Engineer: A lone phenylalanine is the only aromatic residue in this site on HesB, an Fe-S cluster assembly protein from Actinomycetes.

The target sequence: MLVLTQAAAEVVKSVTSAPQLPQAAGLRISSSVAGPEDASSLQVEAVPGPDAEDQVLEAAGARVFVAPQAARYLDDKILDAQVDETGNARFSLGVQEPGEV

The starting nanobody: EVQLVESGGRLVRTGGSLRLSCAASGSVSSLFAMGWFRQAPGKEREVVALIFLKVGILWHADFVKGRFTISRDNAKNTVYLQMNSLKPEDTAVYYCAATEPGTDDWYWGQGTQVTVSS

Backbone model:
Amino acid sequence: MLVLTQAAAEVVKSVTSAPQLPQAAGLRISSSVAGPEDASSLQVEAVPGPDAEDQVLEAAGARVFVAPQAARYLDDKILDAQVDETGNARFSLGVQEPGEV
Amino acid sequence: EVQLVESGGRLVRTGGSLRLSCAASGSVSSLFAMGWFRQAPGKEREVVALIFLKVGILWHADFVKGRFTISRDNAKNTVYLQMNSLKPEDTAVYYCAATEPGTDDWYWGQGTQVTVSS
């Protein structure tokens, strides 16, 4: 299951908590292809709520929905975010800590 | 300071299409979100679509999903609203709006009238 860092959760909340959006709003991660093997096919958008088959994640008040086509790829990932002094944010994906070989 | 100038509003027939444009000028690198609101006669202003500029995330209201699409041209600091399958209930003044991080104050354009006739 996808895990969020504290920084990523804060960025997600900043978007989905906008007063113009419905209370159930979250960030939806989807894929343009079935069975993605890297992040290049992933898409993120704010949505009013999850689709019926979405995986629903809630961490520290951040709401994230994972579309079925993206769920396997993201199952071992950590969503992180970097925020600079001007408030610009970028998301990045890391791998959840595997055993060191 | 940020100034917003809308264009593209006009009379169209039911089922028609229209593209609205909003050019932003001034301190545009400080903006957090930009997008479109609308206000029909006798109704409260409502959000139509937003771009969260700092993260590049789009949002569309349920009542326009599948019909309207927000987009932007970073090179021109311009945001668009592509409006398809227009209905008479889409008749409203459409406002471009933008905001900075850490404030609930919005910059507003003057509005552009969209009228959808049957």
């Amino acid at each position: 299951m996808l895990v969020l860092t504290q920084a990523a959760a804060e960025v997600v909340k900043s978007v989905t908590s906008a007063p113009q959006l419905p209370q159930a709003a979250g960030l939806r991660i989807s894929s343009s292809v079935a069975g993605p093997e890297d992040a290049s096919s992933l898409q993120v958008e704010a949505v009013p709520g999850p689709d019926a088959e979405d995986q629903v994640l809630e961490a520290a008040g951040a709401r994230v929905f994972v579309a079925p086509q993206a769920a396997r790829y993201l199952d071992d990932k950590i969503l992180d975010a970097q925020v600079d002094e001007t408030g610009n944010a970028r998301f990045s994906l890391g791998v959840q800590e595997p055993g060191e070989v | 300071e940020v100034q917003l100038v809308e264009s593209g509003g006009r009379l169209v027939r039911t089922g028609g299409s229209l593209r609205l444009s909003c050019a932003a000028s001034g301190s545009v690198s400080s903006l957090f979100a930009m997008g479109w609101f609308r206000q029909a006669p006798g109704k409260e202003r409502e959000v139509v679509a937003l771009i969260f500029l700092k993260v590049g995330i789009l949002w569309h209201a349920d009542f326009v999903k599948g019909r309207f699409t927000i987009s932007r041209d970073n090179a021109k600091n311009t945001v668009y609203l592509q409006m398809n399958s227009l209905k008479p209930e889409d008749t409203a003044v459409y406002y471009c709006a933008a905001t900075e991080p850490g404030t609930d104050d919005w910059y507003w354009g003057q509005g552009t009238q969209v009228t959808v006739s049957s």

Analyst: That is target F91, touched by I57 in the binder's CDR2 loop. Numbering is sequential along each chain, with no antibody scheme. All structures and binding effects here are computed, not measured.

Engineer: Each trial changes the binder and is compared with the best design so far. Verdict on L to V at position 58?

Analyst: Predicted neutral, so leucine stays. Both residues form a backbone-to-backbone hydrogen bond with target A46, which probably depends little on the side chain.

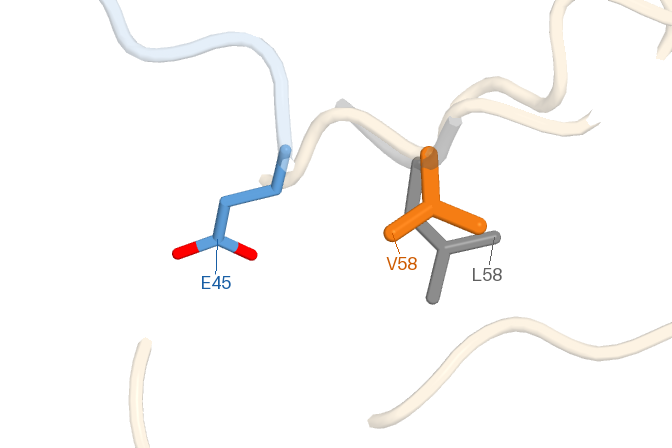
L to V at position 58 near target E45, with the old side chain gray, the new one orange and target residues blue. Dashes in these pictures mark polar contacts in a single prediction; the text counts only contacts that most of the models share.

Engineer: Quick check on F to L at position 52: gain, loss, or wash?

Analyst: A large predicted loss. In CDR2, F52 rests against target V15, A18 and L21, while the leucine variant has no reliable placement. The smaller side chain may cover that hydrophobic patch too poorly.

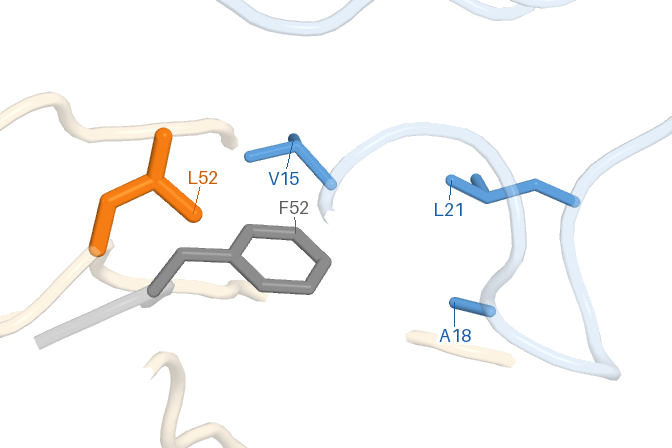
F to L at position 52, with target V15, A18 and L21.

Engineer: Say whether D to E at position 104 raises binding.

Analyst: It doesn't; predicted binding is flat, and aspartate stays. This CDR3 residue has no stable target contact, and the longer glutamate keeps the charge while only grazing target P19.

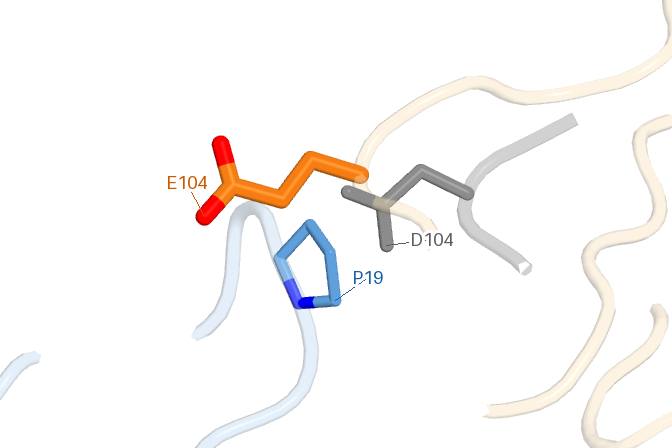
D to E at position 104, with target P19.

Engineer: Do F to I at position 52, K to S at position 54 and L to F at position 58 together gain binding?

Analyst: No, predicted binding falls sharply, and the complex becomes uncertain. Losing the ring at 52 is a plausible cause, but these three CDR2 swaps cannot be separated.

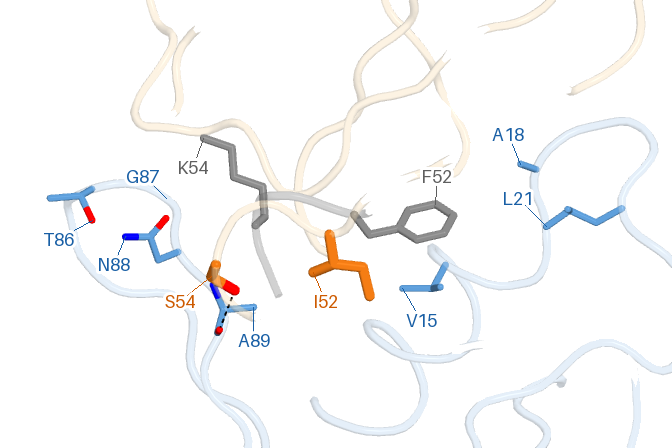
K to S at position 54 and F to I at position 52, with target V15, A18, L21 and T86 through A89.

Engineer: Is K to I at position 54 a downgrade?

Analyst: Yes, a large predicted one. K54 lies along target G87 and N88, its backbone hydrogen-bonded to that of target A89. Isoleucine yields no dependable pose; its branched, nonpolar shape may suit that loop badly.

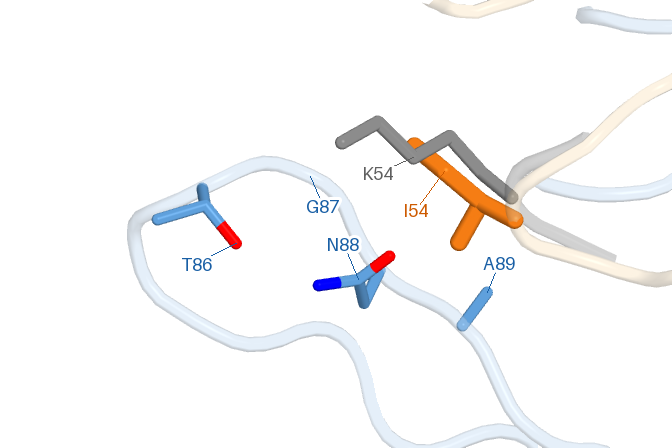
K to I at position 54, overlaid on the earlier pose, with target T86 through A89.

Engineer: Verdict on K to Q at position 54?

Analyst: Detrimental, as modelled. Glutamine is flexible and polar, but shorter than lysine and uncharged. The pose is too uncertain to say which contacts survive.

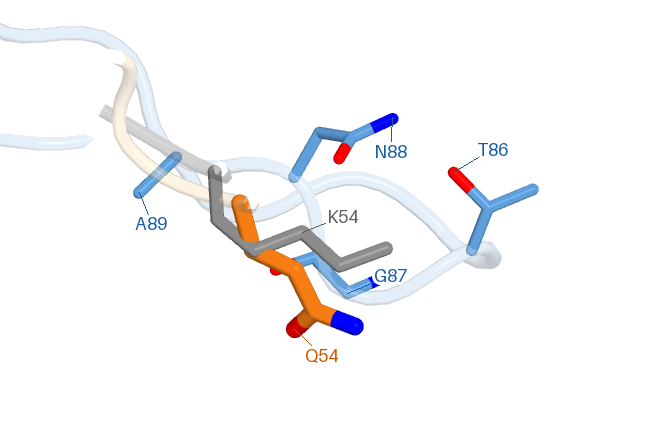
K to Q at position 54, with target T86 through A89.

Engineer: F to L at position 32, L to K at position 58 and P to L at position 101: gain, loss, or wash?

Analyst: A predicted wash, so none is kept. In CDR1, F32 presses on target S14, whereas leucine only brushes S14 and A18. Position 58 keeps its backbone bond, and 101 still lacks a steady contact. New contacts elsewhere, including a hydrogen bond from binder W106 to target P19, may offset the losses.

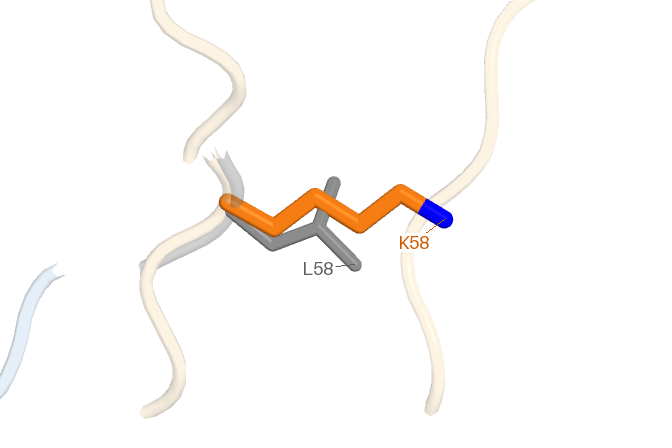
L to K at position 58, with no target residue close enough to draw.

Engineer: Say whether K to D at position 54 raises binding.

Analyst: It doesn't; it greatly lowers predicted binding, leaving no trustworthy pose. Short, negative aspartate may be unable to lie along target G87 and N88 as lysine does.

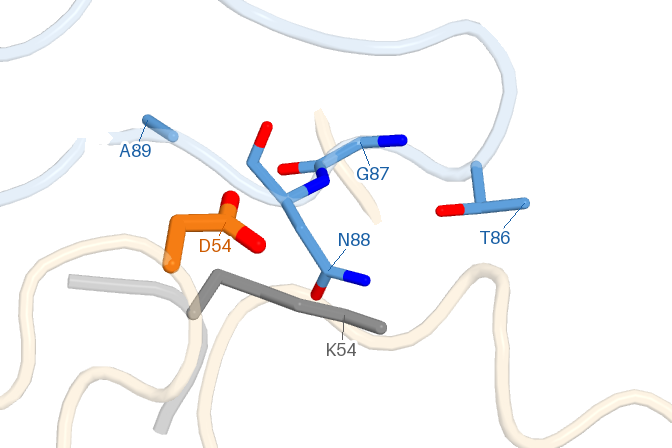
K to D at position 54, with target T86 through A89.

Engineer: Should T to L at position 99 count as a gain of binding?

Analyst: Yes, a large predicted gain, making this the best design so far. Threonine has no steady target contact, while leucine reaches from CDR3 onto the nonpolar ring of target P19. Binder V47 shifts from target Q20 to L21, binder L50 joins it there, and binder F32 picks up target V15. The surrounding hydrophobic surface seems to seat better.

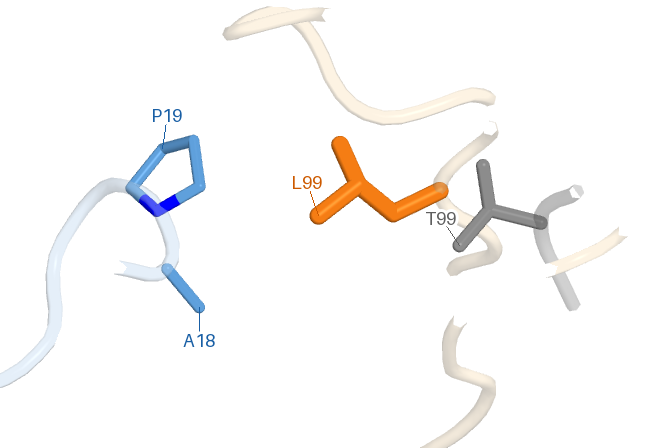
T to L at position 99, with target A18 and P19.

Engineer: With L99 in place, is K to Q at position 54 a downgrade?

Analyst: No, a predicted lateral move, and lysine stays. Both residues hydrogen-bond to the backbones of target T86 and A89 and touch G87, though glutamine gives up N88. Better packing around binder L99 may let the interface tolerate a swap that hurts without it.

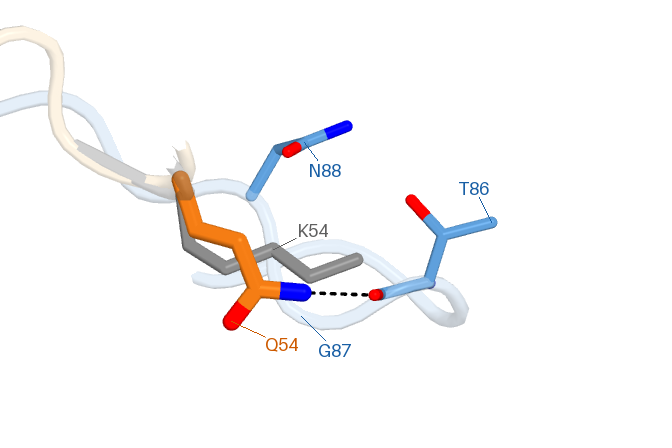
K to Q at position 54, with target T86, G87 and N88.

Engineer: Verdict on W to Y at position 106?

Analyst: Predicted beneficial, and it carries forward. Both CDR3 aromatics sit against target P19 and hydrogen-bond to its backbone, so the contacts don't explain tyrosine's advantage.

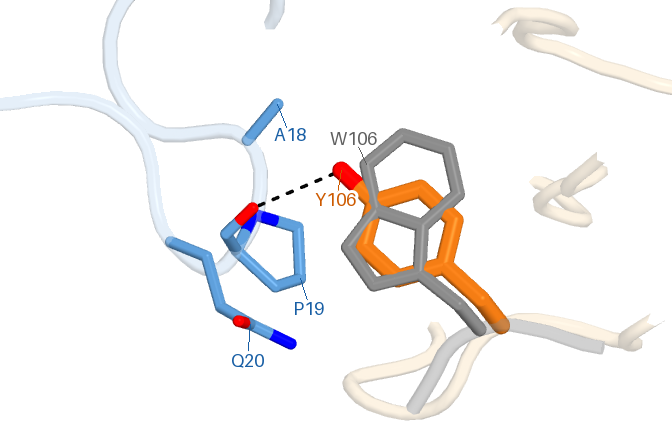
W to Y at position 106, with target A18, P19 and Q20.

Engineer: Quick check on F to W at position 52: gain, loss, or wash?

Analyst: A heavy predicted loss. Tryptophan keeps target V15 and A18 and adds L21 and A46, so more contact need not mean a better fit. Since leucine also fares badly, this spot probably suits phenylalanine's size and shape.

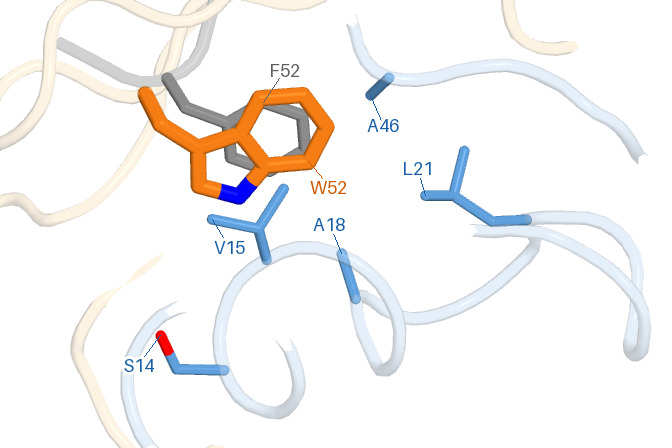
F to W at position 52, with target V15, A18, L21 and A46.

Engineer: Say whether D to I at position 104 raises binding.

Analyst: It doesn't; computed binding drops steeply. Either residue only skims target P19, though binder I57 loses target V44. Given that glutamate is tolerated, an acidic or polar side chain may help CDR3 hold its shape.

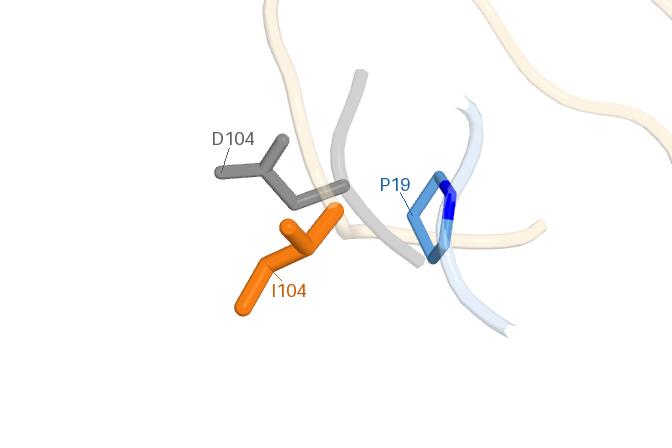
D to I at position 104, with target P19.

Engineer: Do L to R at position 58, T to A at position 103 and D to E at position 104 make a gain-of-binding variant?

Analyst: Yes, it gains predicted binding, and all three enter the best design so far. Position 58 keeps its backbone bond to target A46, while 103 and 104 remain at the fringe of target P19. These contacts offer no explanation, and no single swap can take the credit.

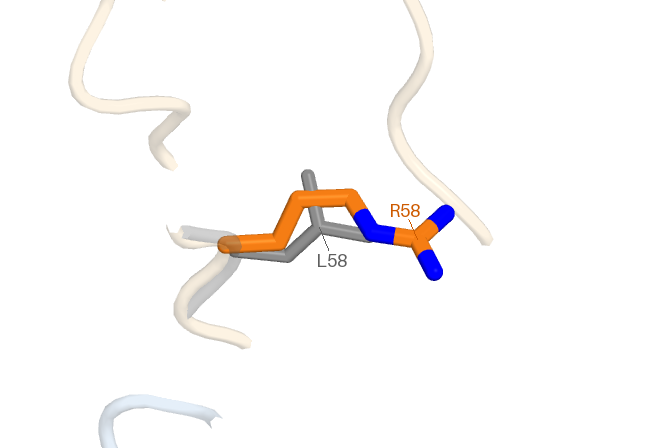
L to R at position 58, with no target residue near enough to show.

Engineer: Should L to I at position 99 be considered a downgrade?

Analyst: Yes, a predicted downgrade. Both isomers touch target P19. Isoleucine, like threonine, branches next to the backbone, which may place its bulk less well against the proline.

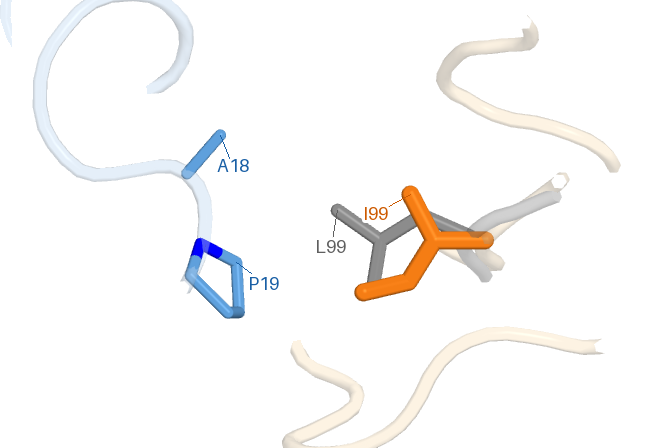
L to I at position 99, with target A18 and P19.

Engineer: Verdict on I to D at position 57?

Analyst: Severely detrimental in the prediction. I57 nestles among target L27, V44, E45, A46 and F91, and the aspartate variant cannot be placed with confidence. Burying a charge against these mostly hydrophobic strands is probably costly.

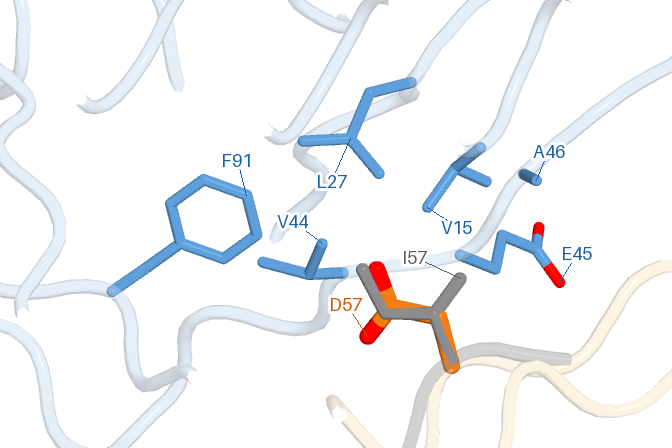
I to D at position 57, overlaid on the earlier pose, with target L27, V44, E45, A46 and F91.

Engineer: K to Y at position 54, L to F at position 99 and Y to F at position 106: gain, loss, or wash?

Analyst: A large predicted loss, with no reliable pose. Rings replace the side chains facing target G87 and P19, and F106 lacks the hydroxyl that presumably bonds to the P19 backbone. Any of the three could contribute.

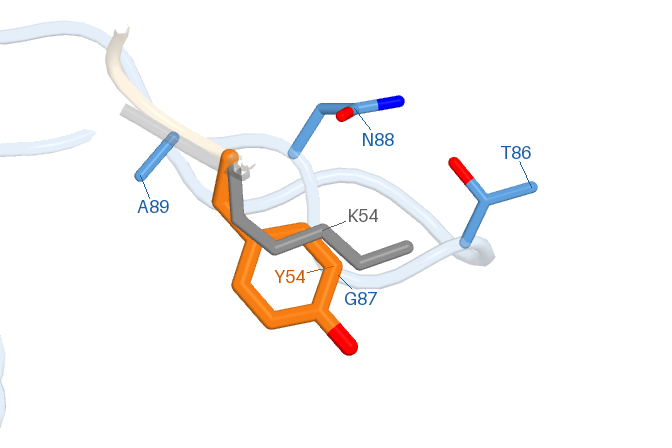
K to Y at position 54, overlaid on the earlier pose, with target T86 through A89.

Engineer: Say whether Y to M at position 106 raises binding.

Analyst: It doesn't; modelled binding is far weaker. Methionine loses both the packing and the hydrogen bond at target P19, merely brushing Q20. Binder V47 and L50 leave target L21, and binder F32 leaves target S14. New contacts from binder F52 and L99 apparently cannot compensate.

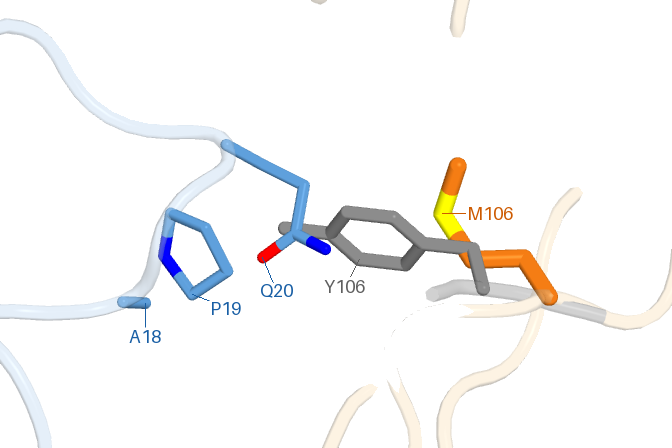
Y to M at position 106, with target A18, P19 and Q20.

Engineer: Is G to N at position 56 a gain-of-binding swap?

Analyst: No, it is predicted neutral, so glycine stays. Neither residue steadily touches the target, suggesting spare room at this point in CDR2.

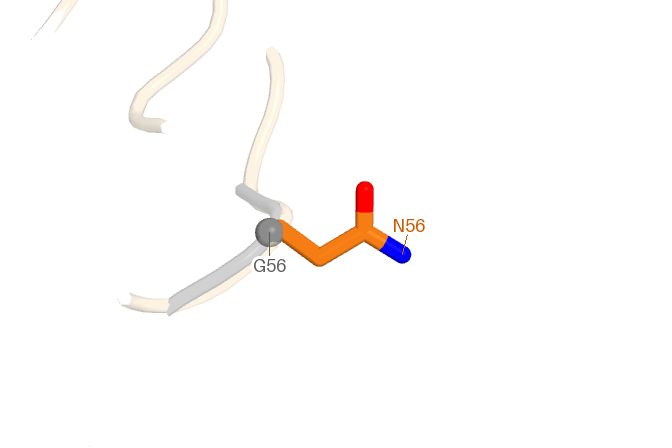
G to N at position 56, with no target residue close enough to draw.

Engineer: Which design is best overall?

Analyst: The one carrying R58, L99, A103, E104 and Y106. Its modelled interface is confident, and it is predicted to bind far better than the start.

Its sequence: EVQLVESGGRLVRTGGSLRLSCAASGSVSSLFAMGWFRQAPGKEREVVALIFLKVGIRWHADFVKGRFTISRDNAKNTVYLQMNSLKPEDTAVYYCAALEPGAEDYYWGQGTQVTVSS

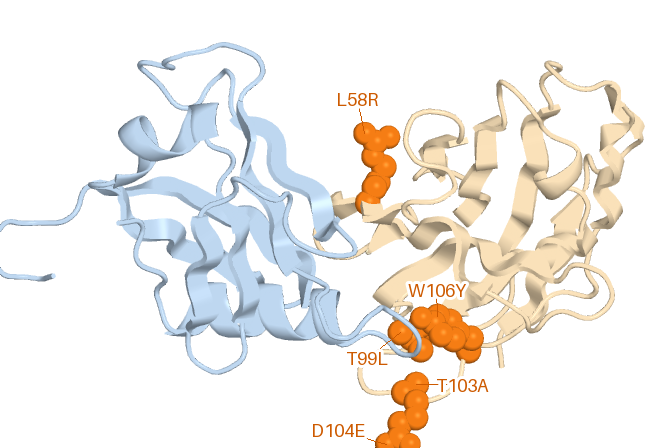
The final complex, with the target pale blue, the binder pale orange and side chains that differ from the start as orange spheres.

Engineer: What does this target want from a binder?

Analyst: The predictions favor closely fitted hydrophobic packing, supported by hydrogen bonds to the target's backbone. In CDR2, that means phenylalanine at 52 against target V15 and A18, nonpolar isoleucine at 57 beside target F91, and a long, flexible polar residue at 54, most dependably lysine. Binder V55 and W59 add packing, though no trial tests them.

Around target P19, they favor leucine at 99 and an aromatic hydrogen-bond donor at 106, preferably tyrosine. Position 58 engages through its backbone, and R58, A103 and E104 are supported only as a set. The predictions argue against resizing 52, putting isoleucine or aspartate at 54, burying an acid at 57, branching near the backbone at 99, making 104 hydrophobic, or giving up the ring and hydrogen bond at 106.